Biochemist: The target is a DUF1330 domain-containing protein from Chloroflexota: MSSLYELKYDELLAEFDRYVIEHPEFVSQVPDGALIVLVDNNDPEFSRHSLDISRRYHLHDDTPDRPVVYVDVGELAPARSRLIRPRVVSAPIQLAHV

The starting nanobody, numbered sequentially, is: QVKLEESGGGLVQAGRSLRLSCAASEHSFKIRLMGWFRQAPGKERESVAVIKSETGEASYADSVKGRFTISRDNAKKTLYLQMNSLKPEDTAVYYCAALIHFRISFSSWGQGTQVTVSS

Predicted starting complex, target first:
Amino acid sequence: MSSLYELKYDELLAEFDRYVIEHPEFVSQVPDGALIVLVDNNDPEFSRHSLDISRRYHLHDDTPDRPVVYVDVGELAPARSRLIRPRVVSAPIQLAHV
Amino acid sequence: QVKLEESGGGLVQAGRSLRLSCAASEHSFKIRLMGWFRQAPGKERESVAVIKSETGEASYADSVKGRFTISRDNAKKTLYLQMNSLKPEDTAVYYCAALIHFRISFSSWGQGTQVTVSS
């Protein structure tokens, strides 16, 4: 994965998984065998890339009539640092010697 | 495609324990999350417990916290639900589910295993 859209998709998929851990009831609404496509209504180019990947998979899919569920990621909450008490330190001993 | 098969259900007296198993047959895809869900007659399917495959982070429905434990054996690719102190309210069909990464996300559900808890 080297494109900007692949990076964004990976990040959003991780956020989706976080959401599912916190709200597992969401999964109860997803049909069996469904293809889950993340889209961002605020980013049409990203959403097109997601749809293009989804269409390419459908063309080679061995499962006829696979349901597709589109999940608009909506608005992201403001980012928070997850660091707890970071510190400035001297260079580690092995890095300080030549 | 990942195929899920549940086992371990049955009829059991209240206060006793059961352990459910869910075997995943497909090995070439990354399973990101797995979970147990249940559906009692005339009710909507509800979440019971979910576990993140990479970290082992789990969440539980309030009604089962402290009684049920979700776990996964990565070597056997098997998901478990240990159900202790069973109550008649736990009577339901229990389903295993997974979210799988192919290049995008897929869901997979098992066919379910019946758990019946008698007074």

How does it sit?

Structural biologist: CDR1 and CDR2 cover the target's helical Asp17, Val20 and Ile21, while CDR3 pairs with its Gly33 to Ile36 strand and framework Trp109 lies against its Val27. All structures and binding effects here are computed, with no experimental test.

Biochemist: Binder Ser59 touches target Ile21, Ser105 target Ile36, and Phe106 target Leu35, Tyr57 and Arg66. Suppose p.Ser59Asn + p.Ser105Ala + p.Phe106Leu were present. Would binding suffer?

Structural biologist: No, it is predicted to be about as good, so the starting design stays. Leu106 loses target Tyr57, but the hydrogen bonds from 59 and 105 survive, perhaps sufficing.

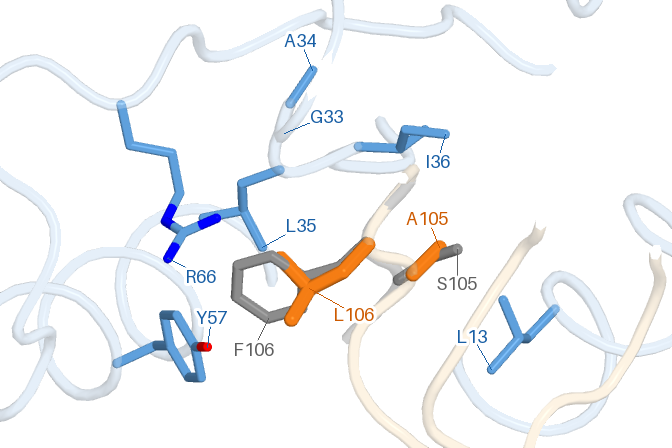
Binder p.Phe106Leu + p.Ser105Ala near target Leu35 and Ile36, with old side chains gray, new ones orange and target residues blue. Each close-up shows one of several predicted models, with close polar atoms joined by dashes; the description keeps to bonds found in a majority of the models.

Biochemist: Binder Val50 rests on target Ile21 and Pro24, Phe102 on target Tyr57. With p.Val50Ser + p.Phe102Tyr, which way would binding move?

Structural biologist: Downward, in the prediction. Both contacts fade, and serine is probably too small and polar for that hydrophobic patch.

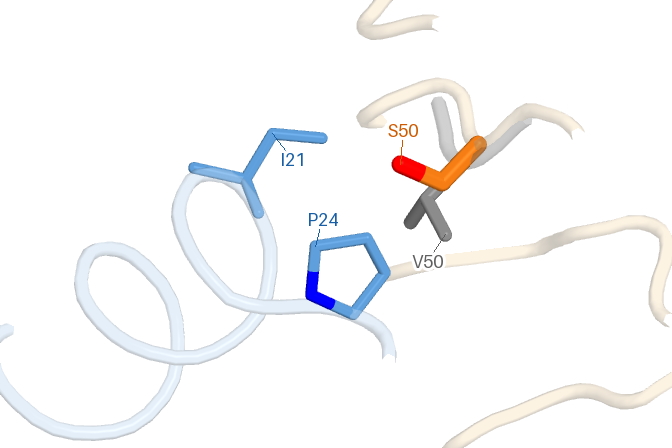
Binder p.Val50Ser beside target Ile21 and Pro24.

Biochemist: Binder Leu33 covers target Asp17, Val20 and Ile21; Ile104 meets target Tyr9 and Leu35. Would p.Leu33Tyr + p.Ile104Leu lose grip?

Structural biologist: Yes, its predicted grip loosens greatly, and no reliable placement emerges. Tyrosine might crowd the helix, but neither substitution is isolated.

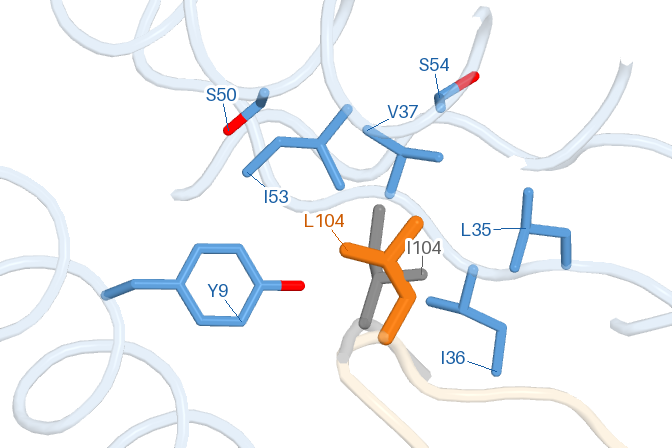
Binder p.Ile104Leu near target Tyr9 and Leu35.

Biochemist: Binder His101 touches target Leu13, Arg103 grazes target Tyr9, and Phe106 lies against target Leu35, Tyr57 and Arg66. Suppose we had p.His101Arg + p.Arg103Pro + p.Phe106Gln. A poorer binder?

Structural biologist: No, a better one by prediction, and it becomes the current lead. Arg101 forms a salt bridge with target Asp10, Pro103 meets target Tyr57, and Gln106 target Gly33. Charge pairing and a stiffer loop may both help.

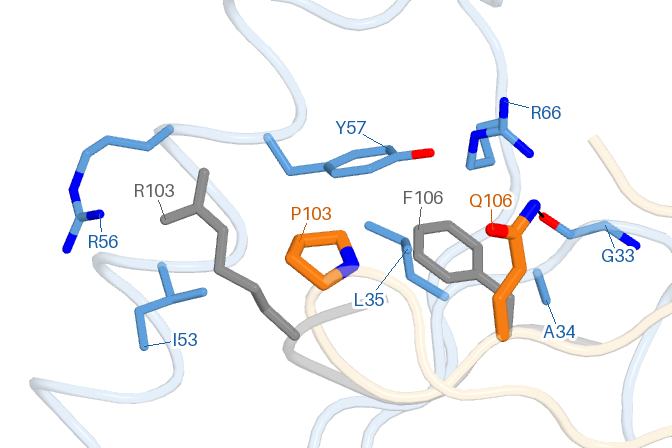
Binder p.Phe106Gln + p.Arg103Pro near target Gly33 and Tyr57.

Biochemist: Binder Leu33 touches target Asp17 and Val20, Phe102 target Tyr57. If the current lead acquires p.Leu33Ile + p.Phe102Leu, where does binding go?

Structural biologist: Probably nowhere; the prediction stays flat and the lead is unchanged. These hydrophobic replacements keep the same partners.

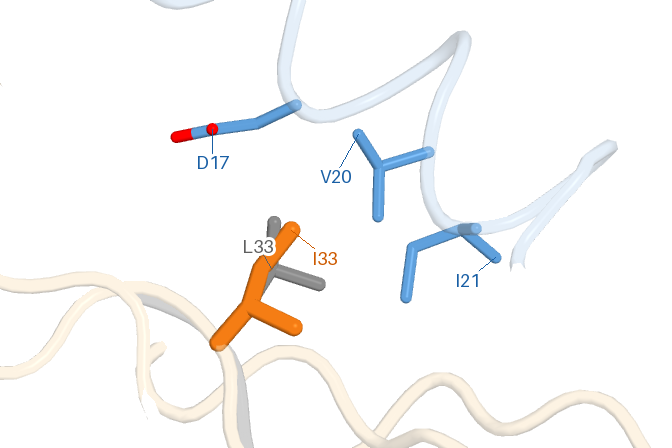
Binder p.Leu33Ile beside target Asp17 and Val20.

Biochemist: Binder Arg101 pairs with target Asp10, Pro103 touches target Tyr57, and Ser107 hydrogen-bonds to the target backbone at Pro31, Gly33 and Ala34. Would p.Arg101Ser + p.Pro103Leu + p.Ser107Gly lose grip?

Structural biologist: Yes, badly, in the model. The binder shifts, Leu103 reaching target Leu35 and Ile36. The salt bridge and Ser107's bonds vanish, probably unmooring CDR3.

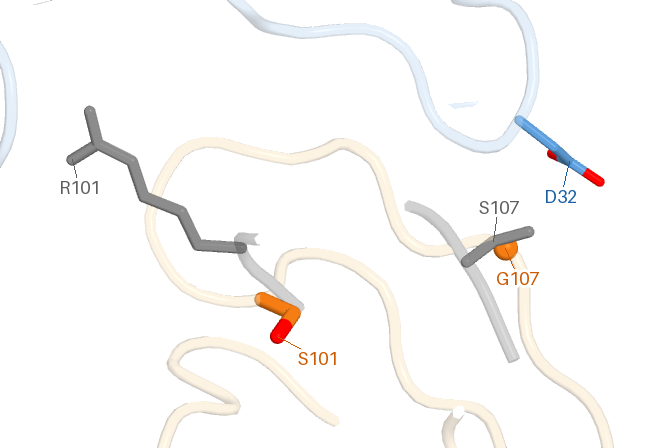
Binder p.Ser107Gly + p.Arg101Ser with target Asp32, the old binder overlaid on the new pose.

Biochemist: Binder Leu99 grazes target Phe16, Val20, Val27 and Ile36; Ser108 grazes target Asp32 and Gly33. Suppose p.Leu99Val + p.Ser108Tyr were present. Poorer?

Structural biologist: Yes, far poorer by prediction. Tyr108 reaches target Gly33 and Arg66, but Val99 retreats and binder Ser107 loses hydrogen bonds, suggesting disturbed strand pairing.

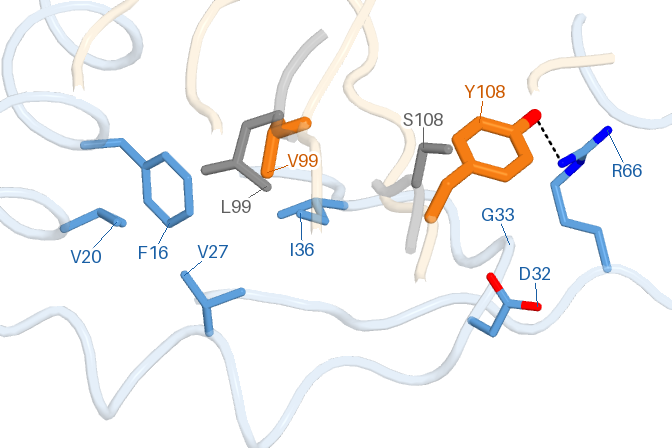
Binder p.Ser108Tyr + p.Leu99Val near target Gly33, Ile36 and Arg66.

Biochemist: Binder Phe102 rests on target Tyr57, and Ser105 pairs with target Ile36. Which direction for p.Phe102Lys + p.Ser105Leu?

Structural biologist: Upward, the model says, making this the current lead. Leu105 keeps the pairing, packs against target Leu13, Phe16 and Ile36, and bonds through its backbone to target Tyr9. Lys102's backbone bonds to target Tyr57. Filling that hydrophobic space plausibly helps, though the substitutions arrive together.

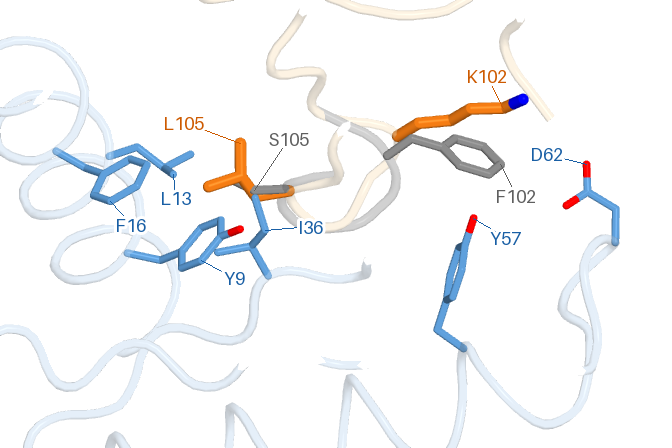
Binder p.Ser105Leu + p.Phe102Lys near target Leu13, Phe16, Ile36 and Tyr57.

Biochemist: Binder Lys52 touches target Ile21, Lys102 target Tyr57, and Ile104 target Leu35, Ile53 and Tyr57. Would p.Lys52Ser + p.Lys102Ser + p.Ile104Pro lose grip?

Structural biologist: No, predicted grip is about the same, so the lead stands. The serines make little contact and Pro104 keeps target Leu35 and Tyr57. Neither lysine seems essential.

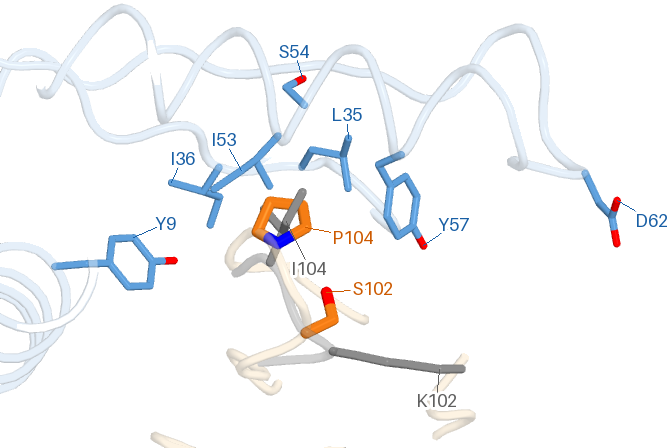
Binder p.Ile104Pro + p.Lys102Ser near target Leu35 and Tyr57.

Biochemist: Binder Arg32 pairs with target Asp17, while Leu33 and Leu99 touch target Val20. Suppose we had p.Arg32Pro + p.Leu33Asp + p.Leu99Ser. A poorer binder?

Structural biologist: Yes, much poorer by prediction, with no trustworthy pose. Replacing a positive charge and adding a negative one near target Asp17 could contribute, as could losing hydrophobic bulk.

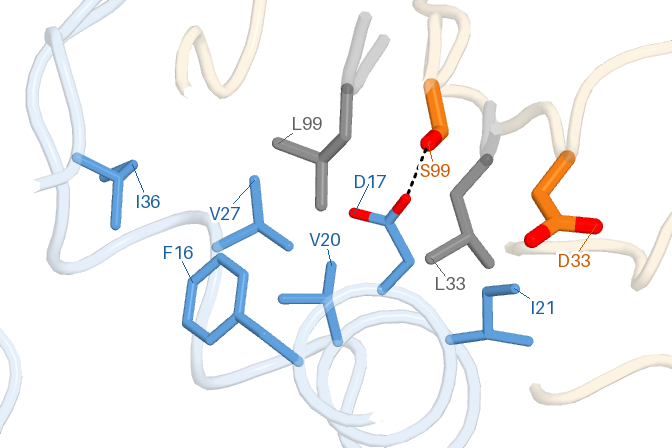
Binder p.Leu33Asp + p.Leu99Ser near target Asp17 and Val20.

Biochemist: Binder Glu57 leans on target Ile21, Ile104 on target Leu35, Ile53 and Tyr57. Where would p.Glu57Val + p.Ile104Pro take binding?

Structural biologist: Downward, as modelled. Val57 scarcely reaches target Ile21, and Pro104 misses target Ile53. That proline was tolerated earlier, so the contacts leave the cause unclear.

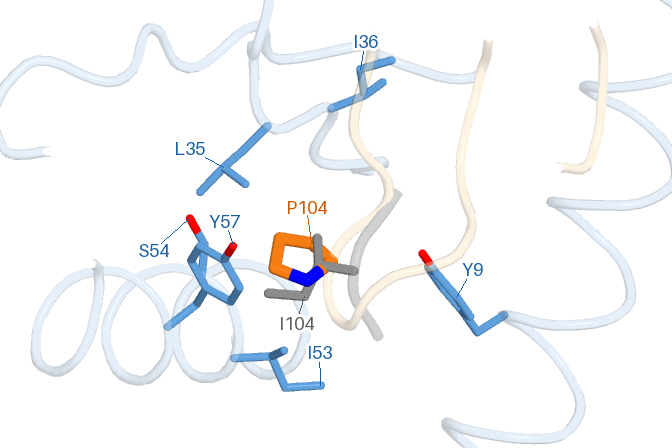
Binder p.Ile104Pro near target Leu35, Ile53 and Tyr57.

Biochemist: Binder Ile51 grazes target Ile21, Glu57 leans on it, and Leu105 nestles against target Leu13, Phe16 and Ile36. Would p.Ile51Leu + p.Glu57Asp + p.Leu105Arg lose grip?

Structural biologist: Yes, predicted grip falls sharply. Arg105 pairs with target Asp17 but leaves Phe16, binder Arg101 loses its salt bridge, and Asp57 hardly reaches the target. Charge probably suits that hydrophobic space poorly.

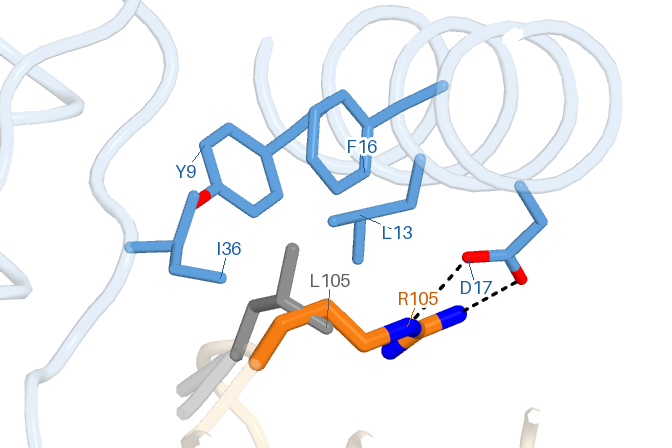
Binder p.Leu105Arg near target Leu13, Phe16 and Asp17.

Biochemist: Binder Pro103 touches target Tyr57, Gln106 now hydrogen-bonds to target Tyr57 and Arg66, and Ser107 to the target backbone. Suppose p.Pro103Val + p.Gln106Met + p.Ser107Thr were present. Poorer?

Structural biologist: Yes, poorer by prediction. Val103 makes only glancing contact, Met106 packs without those bonds, and Thr107 gains target Val30 but loses side-chain bonds to Gly33 and Ala34. Extra packing apparently cannot compensate.

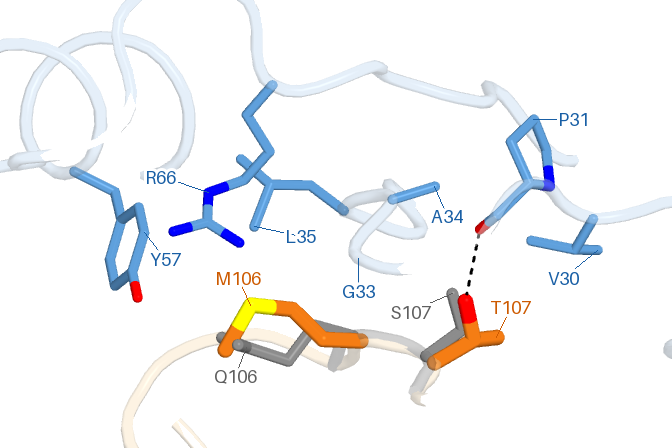
Binder p.Ser107Thr + p.Gln106Met near target Val30, Ala34 and Arg66.

Biochemist: Binder Lys52 touches target Ile21, Leu99 target Val20. Which direction for p.Lys52Ile + p.Leu99Phe?

Structural biologist: Predicted binding stays flat, and the lead holds. Ile52 adds target Asp17; Phe99 reaches target Phe16, Val27, Val30 and Ile36. There seems to be room for a ring, without evident benefit.

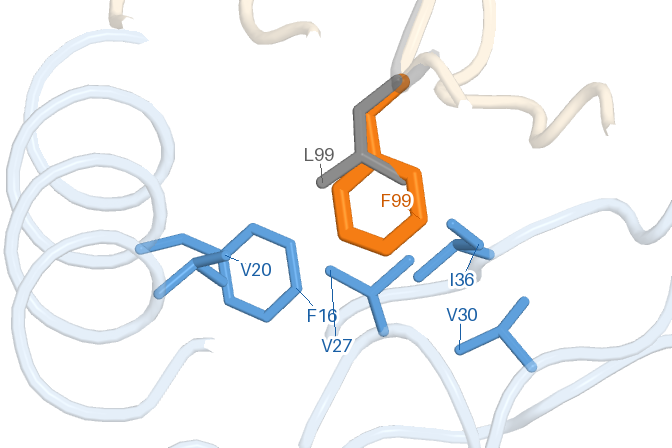
Binder p.Leu99Phe among target Phe16, Val27, Val30 and Ile36.

Biochemist: Binder Arg32 pairs with target Asp17, Val50 covers target Ile21 and Pro24, and Ser107 holds the target backbone. Would p.Arg32His + p.Val50Met + p.Ser107Thr lose grip?

Structural biologist: Yes, the modelled grip loosens. Met50 and Thr107 keep their partners, but His32 trades the salt bridge for a hydrogen bond, and binder Trp109 loses its bond to target Val30. Either loss could matter.

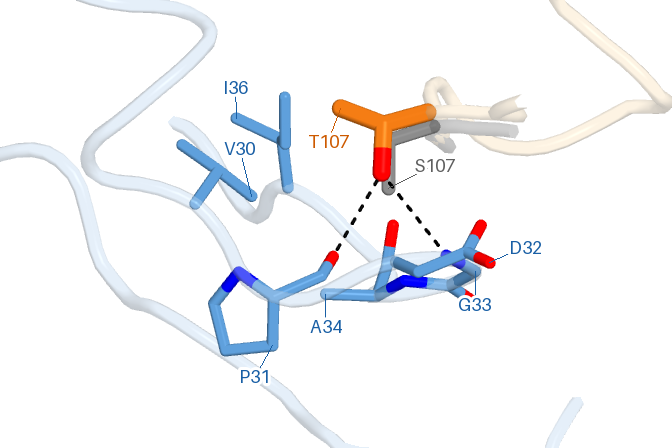
Binder p.Ser107Thr beside target Val30, Pro31 and Ala34.

Biochemist: Binder Leu33 covers target Asp17, Val20 and Ile21, and Ser59 hydrogen-bonds to that isoleucine's backbone. Suppose we had p.Leu33Asn + p.Ser59Ala. Poorer?

Structural biologist: No, about as good by prediction; the lead remains. Asn33 keeps target Asp17 and Val20, while Ala59 loses the bond, which therefore looks dispensable.

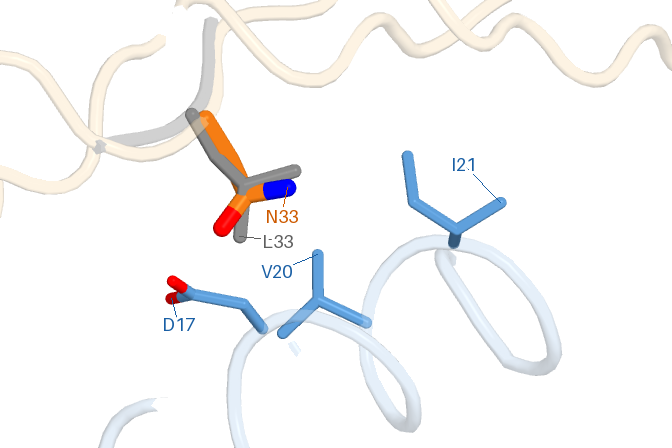
Binder p.Leu33Asn beside target Asp17, Val20 and Ile21.

Biochemist: Binder Leu33 and Glu57 touch target Ile21; Gln106 bonds to target Tyr57 and Arg66. Where would p.Leu33Ile + p.Glu57Ile + p.Gln106Thr move binding?

Structural biologist: Probably nowhere, the model says, leaving the lead in place. Ile33 keeps its contacts, Ile57 loosens, and Thr106 retains only target Leu35. A new salt bridge from binder Lys102 to target Asp62 may compensate.

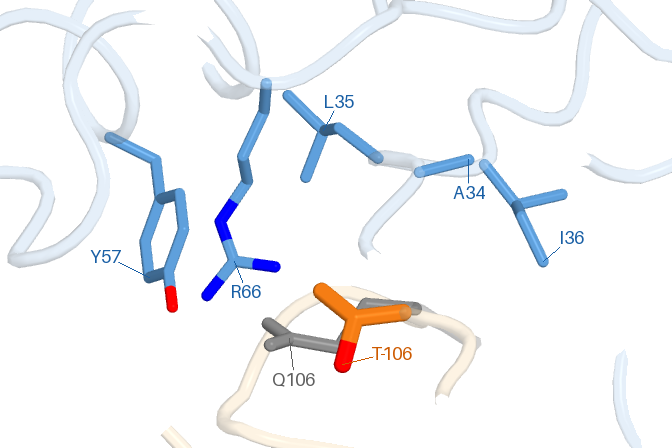
Binder p.Gln106Thr near target Leu35, Tyr57 and Arg66.

Biochemist: Binder Arg32 touches target Leu13 and Asp17; Glu57 and Ser59 touch target Ile21. Would p.Arg32Lys + p.Glu57Gln + p.Ser59Thr lose grip?

Structural biologist: Yes, predicted grip loosens. Gln57 and Thr59 still reach target Ile21, and Lys32 keeps the salt bridge but loses target Leu13. Arginine may supply packing as well as charge.

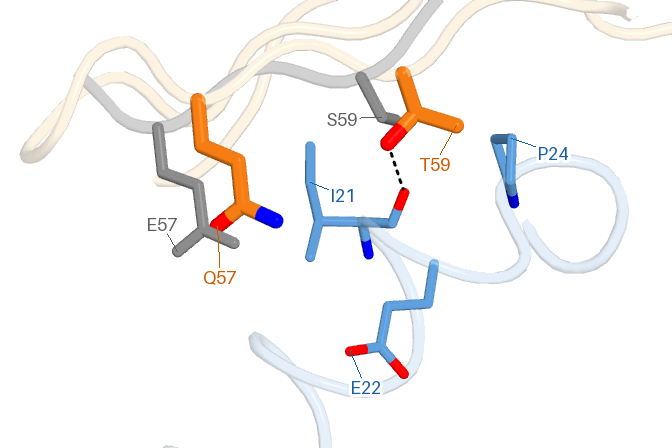
Binder p.Ser59Thr + p.Glu57Gln near target Ile21 and Pro24.

Biochemist: Binder Val50 covers target Ile21 and Pro24; Arg101 meets target Tyr9, Asp10 and Leu13. Suppose p.Val50Tyr + p.Arg101Tyr were present. Poorer?

Structural biologist: Yes, poorer by prediction. Tyr50 adds target Val20 and Val27, but Tyr101 keeps only target Tyr9. The lost salt bridge may outweigh the added packing.

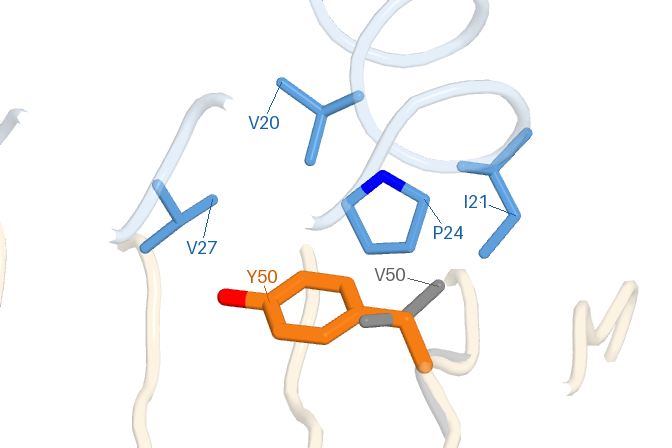
Binder p.Val50Tyr against target Val20, Ile21, Pro24 and Val27.

Biochemist: Which design is best overall?

Structural biologist: The current lead, carrying p.His101Arg + p.Phe102Lys + p.Arg103Pro + p.Ser105Leu + p.Phe106Gln. It is confidently modelled and predicted to bind far better than the starting design: QVKLEESGGGLVQAGRSLRLSCAASEHSFKIRLMGWFRQAPGKERESVAVIKSETGEASYADSVKGRFTISRDNAKKTLYLQMNSLKPEDTAVYYCAALIRKPILQSSWGQGTQVTVSS

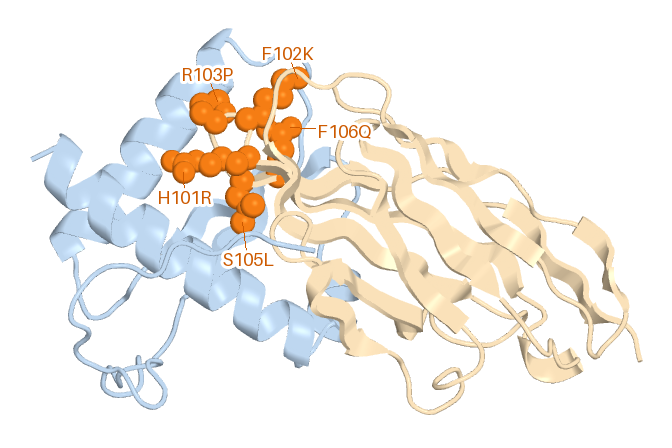
The final complex, target pale blue and binder pale orange, with substituted side chains as orange spheres.

Biochemist: What does this target want?

Structural biologist: The predictions favor binder arginines at 32 and 101, facing target Asp17 and Asp10; leucine at 105, against target Leu13, Phe16 and Ile36; and serine at 107, bonding to the target backbone. They also favor keeping binder Val50 over target Ile21 and Pro24, Pro103 against target Tyr57, and a large hydrophobic residue at 99. Binder positions 52, 59, 102 and 106 are more forgiving.

They argue against removing either arginine, altering Ser107, shrinking 99, putting charge at 105 or bulk at 108, and tyrosine or aspartate at 33. Because substitutions always came in combination, each of these preferences is an inference.